Scientist: A phenylalanine on one of the target's strands has binder helix, loop and strand residues gathered around it. The target is a DUF4183 domain-containing protein from Clostridium kluyveri, and the design is a 78-residue minibinder.

Target: MAGIKNFTNSTDKKLAITIYIRDGENPGNTAGTQQFSLDRFETKQITYGNARNIYLNGMNVVSMYDGQVTGEQKFIIQRGSPLDDLFNRNNHIWIKVIENLFDISSSND

Starting binder: MKRKLTEEEKEEVKKEIVQKIFDAQYKKYKEKGEPTKPIVTVPDGELKLRPESEDPPKFGTETLTGKLPNLDNIEVDE

This is the structural model for those sequences.
């Protein structure tokens, strides 16, 4: 069964999202990327990877408005790190803006 | 015959520019095992990757802010 997560855009800007797929369990190994968008305040359920590749190695979030870009990329170096737990122990990713920077958090539904 | 880009085409080019920057940084991490923090400059503005000031060895964060290039006067064939 592939990976499944809900992503919520808690901002009033359209976001372009890229997730990085882990190959197996080792963060050093990659299985490509997957891209989607979230309109303002939108939640999407995203099915990603495949039966062997259900973990994320990272993501980036991009907002473009009036020629201005704001983006953030987070990537996992060590399995079991706080970021690994954030992405891979929880099924819902929340994206909001704090002080003009993206804040990425997670919870379980 | 030449034409200007549509608004949809401009949006796609801008998305491609940003994603290529992030992909390059991710690839450098995978090849070297270390995050990198380059500064990228584009025409009519400065697009910079800004390093996280607190970058723990267990994961990395890269922040991108700036202006994207103006595509209004770009022309393509047909």
């Amino acid at each position: 069964m592939a990976g499944i997560k809900n992503f919520t855009n808690s901002t009033d800007k359209k976001l372009a999202i890229t997730i990085y797929i882990r190959d197996g369990e080792n963060p050093g190994n990659t299985a490509g990327t997957q891209q989607f968008s979230l309109d303002r305040f939108e939640t999407k359920q995203i099915t990603y990877g495949n039966a062997r590749n259900i973990y994320l190695n990272g993501m980036n979030v991009v907002s473009m408005y009036d020629g201005q870009v704001t983006g953030e990329q987070k990537f996992i170096i060590q399995r079991g790190s706080p970021l690994d737990d954030l992405f891979n122990r929880n099924n819902h990713i929340w994206i909001k803006v704090i002080e003009n920077l993206f804040d990425i958090s997670s919870s379980n539904d | 015959m030449k034409r200007k880009l549509t608004e949809e085409e401009k949006e796609e080019v801008k998305k491609e520019i940003v994603q290529k920057i992030f992909d390059a940084q991710y690839k450098k991490y995978k090849e070297k095992g270390e995050p990198t923090k380059p500064i990228v400059t584009v025409p009519d503005g400065e697009l910079k990757l800004r390093p996280e000031s607190e970058d723990p060895p267990k994961f990395g964060t890269e922040t991108l802010t700036g202006k994207l290039p103006n595509l209004d006067n770009i022309e393509v064939d047909e």

Colleague: That is target F75, on the strand that pairs with binder strand 4, beside the first helix. All structures and binding outcomes here are computed, not measured.

Scientist: Each step swaps binder residues in the parent, the best design so far. Binder P35, in a loop, touches target F75. On strand 4, F59 lies against target P82 and L83, E62 bonds to Q73 and touches F75, and L64 pairs with G71. Is P35->L/F59->Y/E62->K/L64->I harmful or helpful?

Colleague: Harmful, the predictions suggest. No reliable bound arrangement emerges, so no single swap can be blamed.

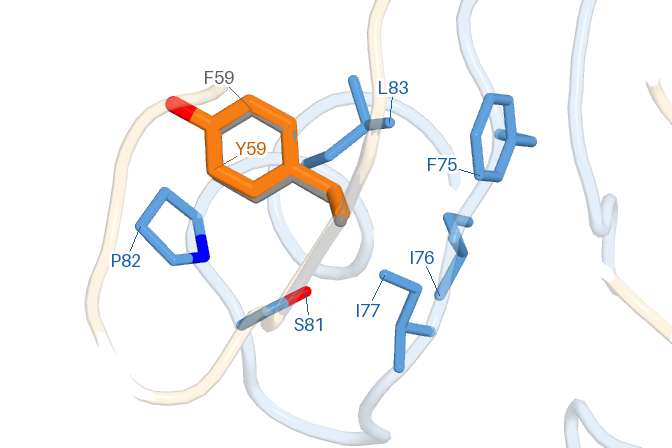
F59->Y near target P82 and L83, with the old side chain gray, the new one orange and target residues blue. Only one of the repeated predictions is pictured each time, with dashes for its possible hydrogen bonds; some don't hold up in repeat predictions, and the text doesn't count them.

Scientist: Helix residue D23 hydrogen-bonds to target Y20, and Y26 touches target Y20, N57 and F75. Loop residue L68 contacts target M64, G67 and V69. Say what D23->S/Y26->N/L68->H does to the interaction.

Colleague: It loosens the modelled interaction, leaving the placement uncertain. Shorter helix side chains may no longer reach their partners.

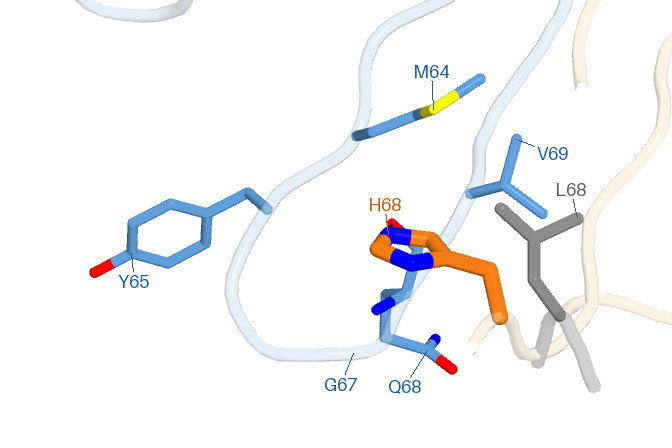
L68->H beside target M64, G67 and V69.

Scientist: Helix residue Y29 rests on target F75 and I77 and bonds to the I76 backbone. Is binding gained or reduced with Y29->I?

Colleague: Neither; predicted binding is about unchanged. Isoleucine keeps both hydrophobic contacts, so the lost hydrogen bond seems dispensable.

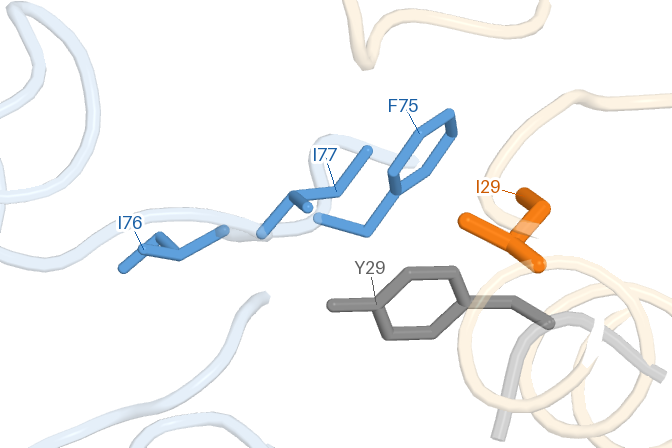
Y29->I beside target F75, I76 and I77.

Scientist: In the helix, K14 touches target M64, Y26 target Y20 and F75, and K30 target P27 and T30. Strand residue L64 meets target G71. Would you keep K14->Y/Y26->G/K30->R/L64->A or drop it?

Colleague: Drop it; predicted binding suffers, and the binder finds no convincing position. Glycine removes a ring and tends to weaken helices, though the other swaps may contribute.

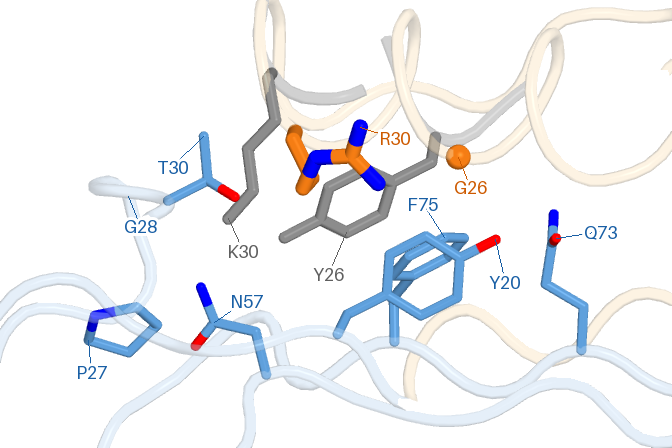
K30->R/Y26->G near target Y20, P27, T30 and F75.

Scientist: Loop residue P57 only grazes target I77. Before I put P57->G on the order sheet, does it hurt binding?

Colleague: No, it is predicted to help, and this becomes the parent. Glycine only brushes target I77 and Q78, so contacts explain little. A freer backbone may let the neighbouring strand settle.

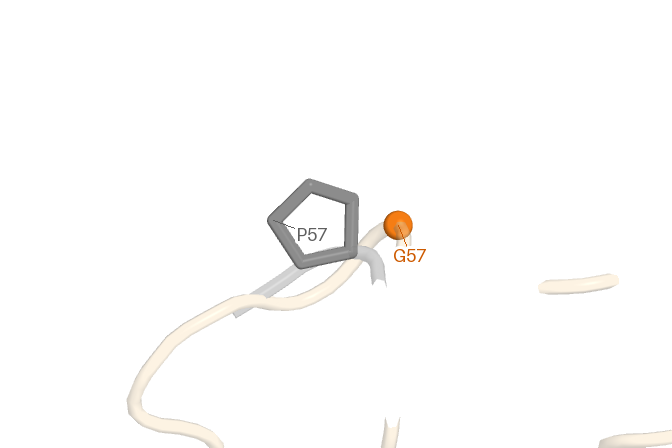
P57->G, with no target residue close enough to draw.

Scientist: Helix residues E11 and K14 meet target M64, the former faintly. Y26 touches target Y20, T30 and F75 and hydrogen-bonds to N57. Would you expect E11->D/K14->A/Y26->F to destabilise the complex?

Colleague: Yes, likely severely, with no dependable docking left. Losing the tyrosine hydroxyl or the cover over target M64 could each matter.

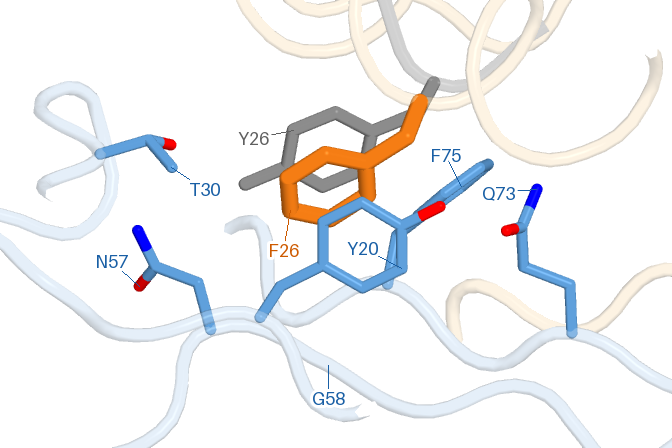
Y26->F near target Y20, T30, N57 and F75.

Scientist: Y29 rests on target F75 and I77. On strand 4, G60 pairs with target F75, while E62 bonds to Q73 and touches F75. L68 contacts target M64, G67 and V69. Is Y29->V/G60->Y/E62->T/L68->S harmful or helpful?

Colleague: Helpful, by prediction, and all four carry forward. Y60 now lies against target F75, which binder V29 and T62 leave. T62 keeps its backbone pairing, and S68 sits against target G67. The new ring may take over covering F75, but no swap is isolated.

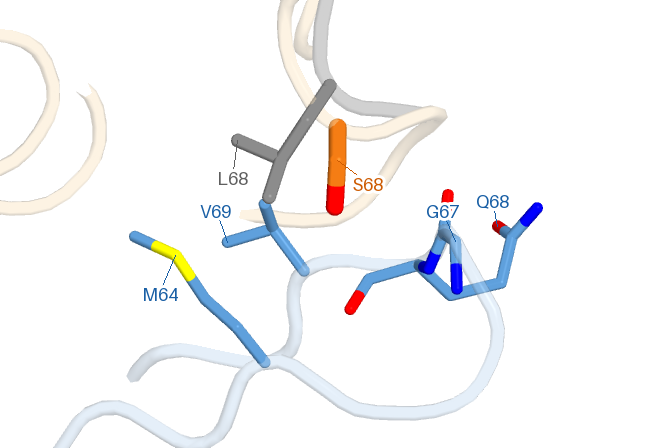
L68->S beside target M64, G67 and V69.

Scientist: Loop residue K58 pairs with the backbone of target I77 and Q78 and touches S81. T62 pairs with target Q73. Say what K58->Y/T62->V does to the interaction.

Colleague: Nothing notable; the modelled interaction holds and the parent stays. Valine adds packing on target Q73, while binder F59 loses P82. Both positions keep their backbone bonds, which probably explains the tolerance.

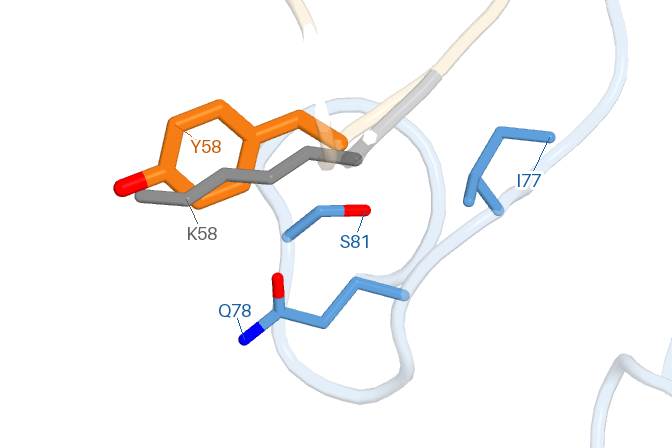
K58->Y beside target I77, Q78 and S81.

Scientist: Helix residue K15 skims target M64. P38 and E46, on strands 2 and 3, have no lasting target contact. Is binding gained or reduced with K15->E/P38->M/E46->K?

Colleague: Gained, as computed, giving a new parent. E15 merely grazes target A16 and M64. Binder Q19 gains a bond to target Q35, and K58 one to S81, while Y26 and K30 lose contacts. The cause is unclear, and could involve charge or the binder's own fold.

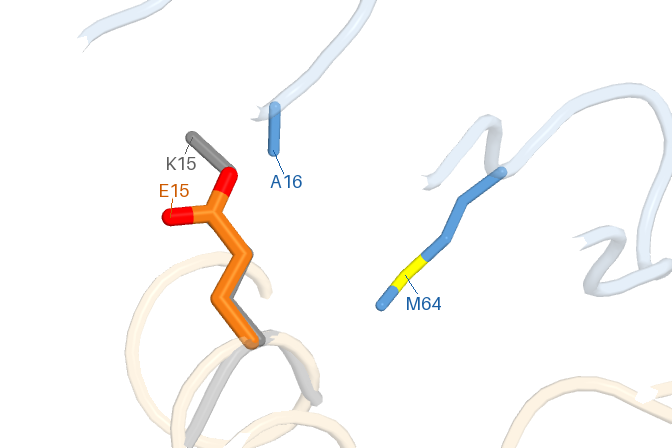
K15->E near target A16 and M64.

Scientist: Helix residue K14 leans on target M64. Would you keep K14->Q or drop it?

Colleague: Either way; predicted binding doesn't shift, so the parent stays. Glutamine touches the same methionine, suggesting the positive charge is unnecessary.

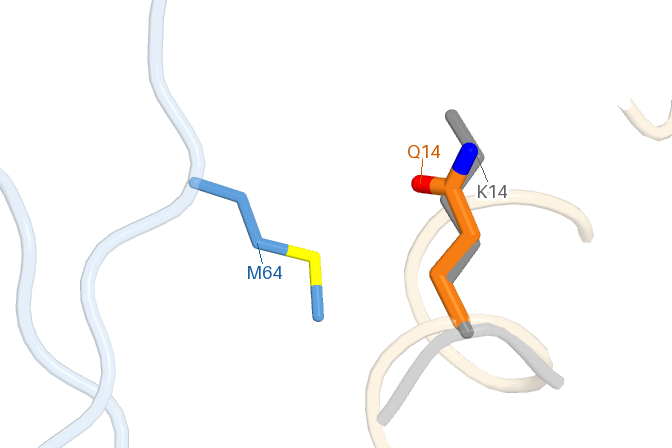
K14->Q beside target M64.

Scientist: G66, on strand 4, pairs with target V69. Before I order G66->A, does it hurt binding?

Colleague: Yes, predicted binding suffers badly. The backbone bond survives, but binder L47 loses target V69, and the bonds to target Q35 and S81 go. Even a methyl group may crowd this spot or restrict the backbone.

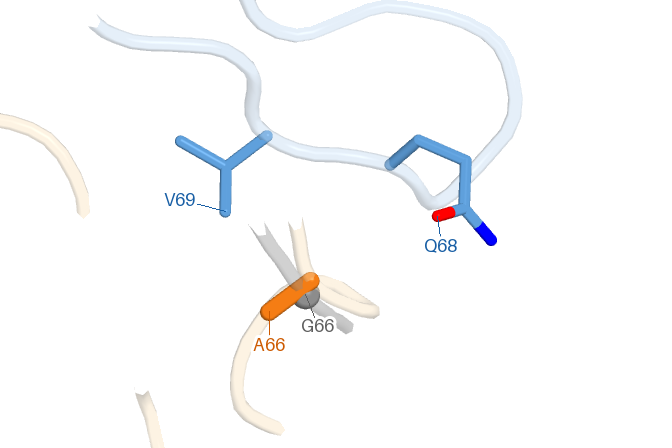
G66->A beside target Q68 and V69.

Scientist: Loop residue G57 brushes target I77 and Q78. Strand residue T61 lies against target E72 and K74, bonding to the lysine. Would you expect G57->N/T61->S to destabilise the complex?

Colleague: Yes, it is likely destabilised. N57 still makes only glancing contact. S61 bonds to both target residues but loses the packing, and binder F59 leaves P82. Threonine's strand-favoring branch or glycine's freedom may be missed.

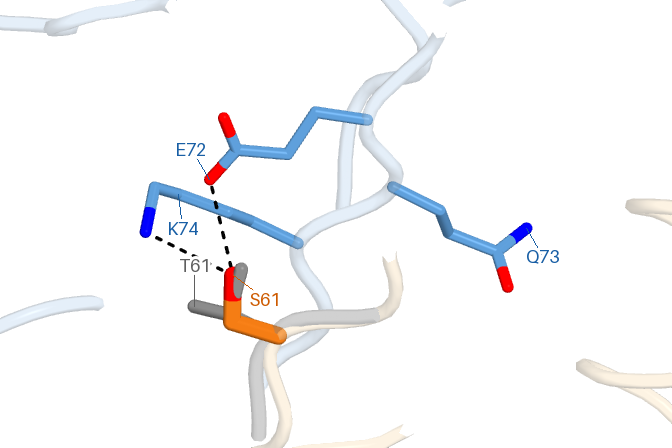
T61->S beside target E72, Q73 and K74.

Scientist: K14 leans on target M64, and L47, on strand 3, touches target V69. Is K14->Q/L47->I harmful or helpful?

Colleague: Helpful, apparently, in the prediction, and both enter the parent. Each keeps its partner. Binder E11 gains a salt bridge to target K14, and binder L64 reaches V69. Since K14->Q alone is neutral, isoleucine probably matters, alone or with it, perhaps because branched side chains suit strands.

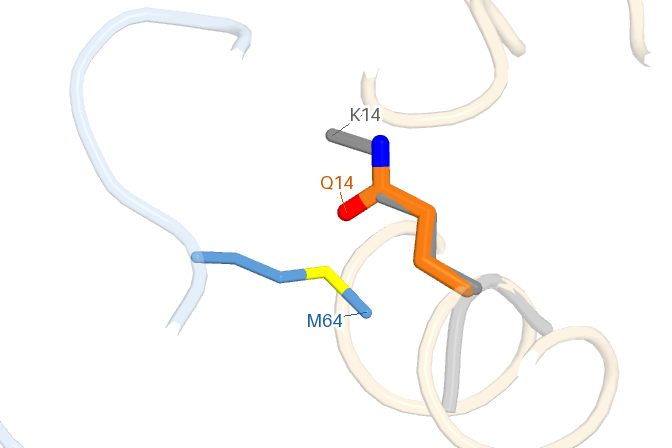
K14->Q next to target M64.

Scientist: On strand 4, Y60 covers target Q73, F75 and I77, T62 pairs with Q73, and L64 touches V69 and G71. Say what Y60->L/T62->R/L64->T does to the interaction.

Colleague: It greatly loosens the predicted interaction, and no trustworthy complex appears. Losing a ring and a leucine along one face of the strand may strip too much packing.

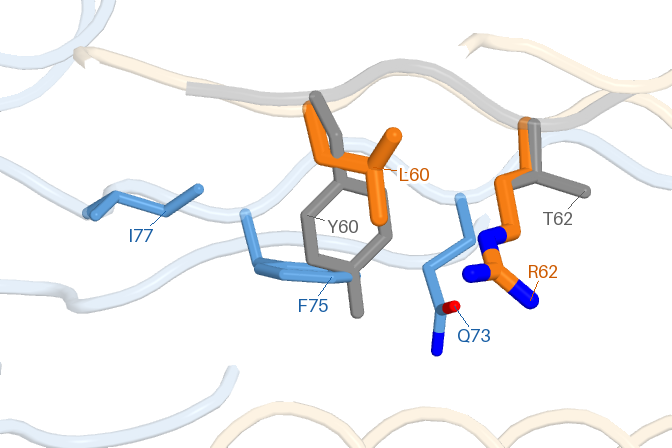
Y60->L/T62->R beside target Q73, F75 and I77.

Scientist: Helix residue F22 nestles among target N60, V62, G71, E72 and Q73. Strand residue K67 skims target G67 through V69. Is binding gained or reduced with F22->Y/K67->M?

Colleague: Reduced, in the model. Y22 bonds to the target E72 backbone but loses G71, while M67 stays peripheral. The hydroxyl may fit this snug site poorly, though it isn't tested alone.

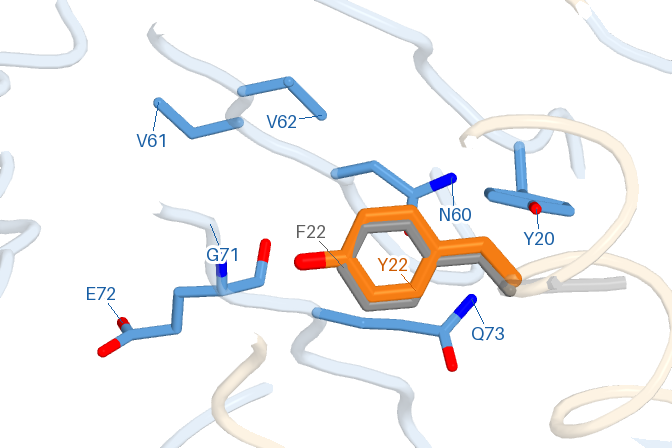
F22->Y among target N60, V62, G71, E72 and Q73.

Scientist: Helix residue Q25 grazes target Q73, and K67 skims G67 through V69. Loop residue S68 bonds to the backbone of target G67 and Q68. Would you keep Q25->M/K67->F/S68->N or drop it?

Colleague: Drop it; predicted binding falls sharply. F67 gains target V69 and M25 brushes F75, but N68 loses its bonds and binder E11 its salt bridge. The added bulk may displace this end of the strand.

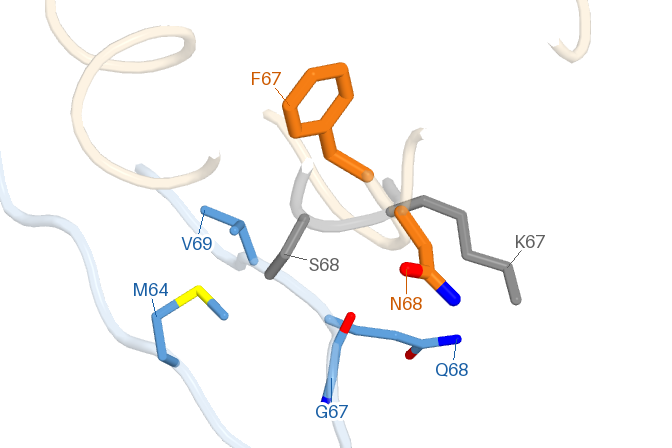
S68->N/K67->F near target M64, G67, Q68 and V69.

Scientist: Helix residue V18 touches target V62 and M64. On the strands, I47 touches target V69, F59 touches P82 and L83, and T62 pairs with Q73. Before I order V18->H/I47->R/F59->N/T62->V, does it hurt binding?

Colleague: Yes, heavily, by prediction, with no credible bound structure. T62->V is tolerated alongside K58->Y, so suspicion falls on putting polar groups against three hydrophobic patches.

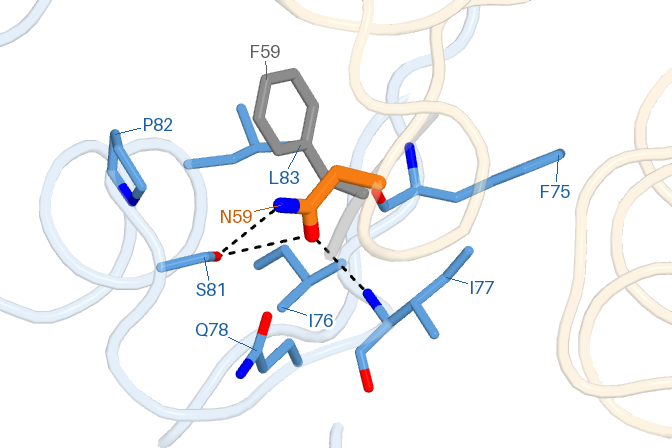
F59->N near target P82 and L83.

Scientist: Helix residue Q14 touches target M64. Strand residue Y60 covers target Q73, F75 and I77 and hydrogen-bonds to Q73. Would you expect Q14->Y/Y60->E to destabilise the complex?

Colleague: Yes, likely by a lot. Y14 keeps target M64, but the E11 salt bridge goes. E60 retains backbone pairing and touches target L83, yet loses the ring's contacts. A carboxylate probably suits this greasy surface poorly, though either swap could contribute.

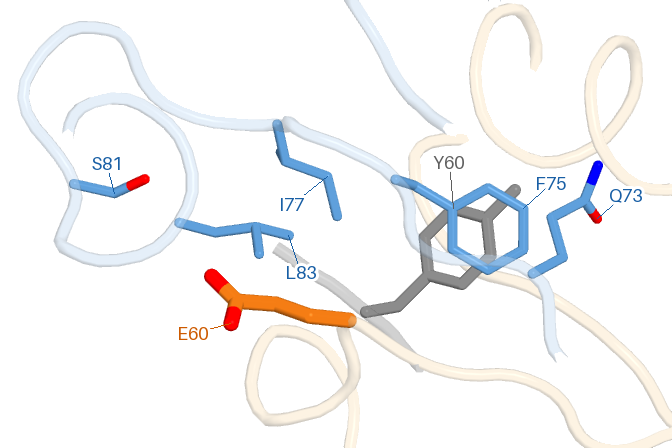
Y60->E near target Q73, F75, I77 and L83.

Scientist: Which design comes out best?

Colleague: The parent completed by K14->Q/L47->I, which also carries P57->G, Y29->V/G60->Y/E62->T/L68->S and K15->E/P38->M/E46->K. It is predicted to bind far better than the start, with a confidently modelled interface.

Its sequence: MKRKLTEEEKEEVQEEIVQKIFDAQYKKVKEKGEPTKMIVTVPDGKIKLRPESEDPGKFYTTTLTGKSPNLDNIEVDE

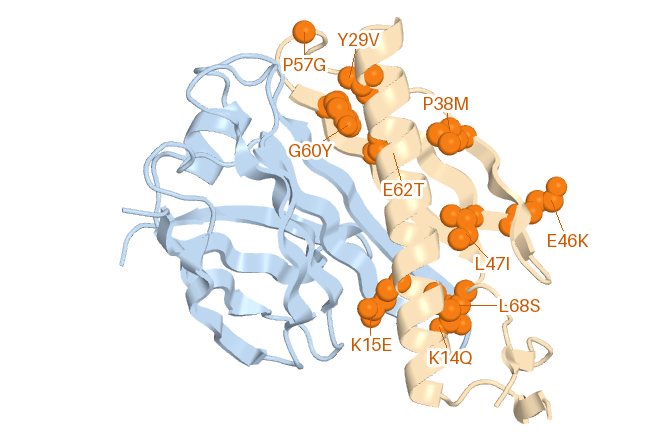
The whole final complex, target pale blue and binder pale orange, with side chains that differ from the start as orange spheres.

Scientist: So what does this target want?

Colleague: The predictions favor backbone pairing from binder positions 58 to 68 along target G67 to Q78, backed by hydrophobic packing. That means Y60 and Y26 over target F75, F59 against P82 and L83, F22 near G71, V18 against V62 and M64, and I47 and L64 on V69. Binder Q19 and D23 supply hydrogen bonds around target Y20, and E11 a salt bridge.

They also favor glycine at binder 57 and 66, threonine at 61 and serine at 68, while 29, 58 and 62 accept some variety. The clearest thing to avoid is a side chain at 66. With less certainty, since those swaps come in groups, avoid replacing Y26, adding a hydroxyl at 22, or putting polar or charged groups in place of V18, I47, F59 and Y60.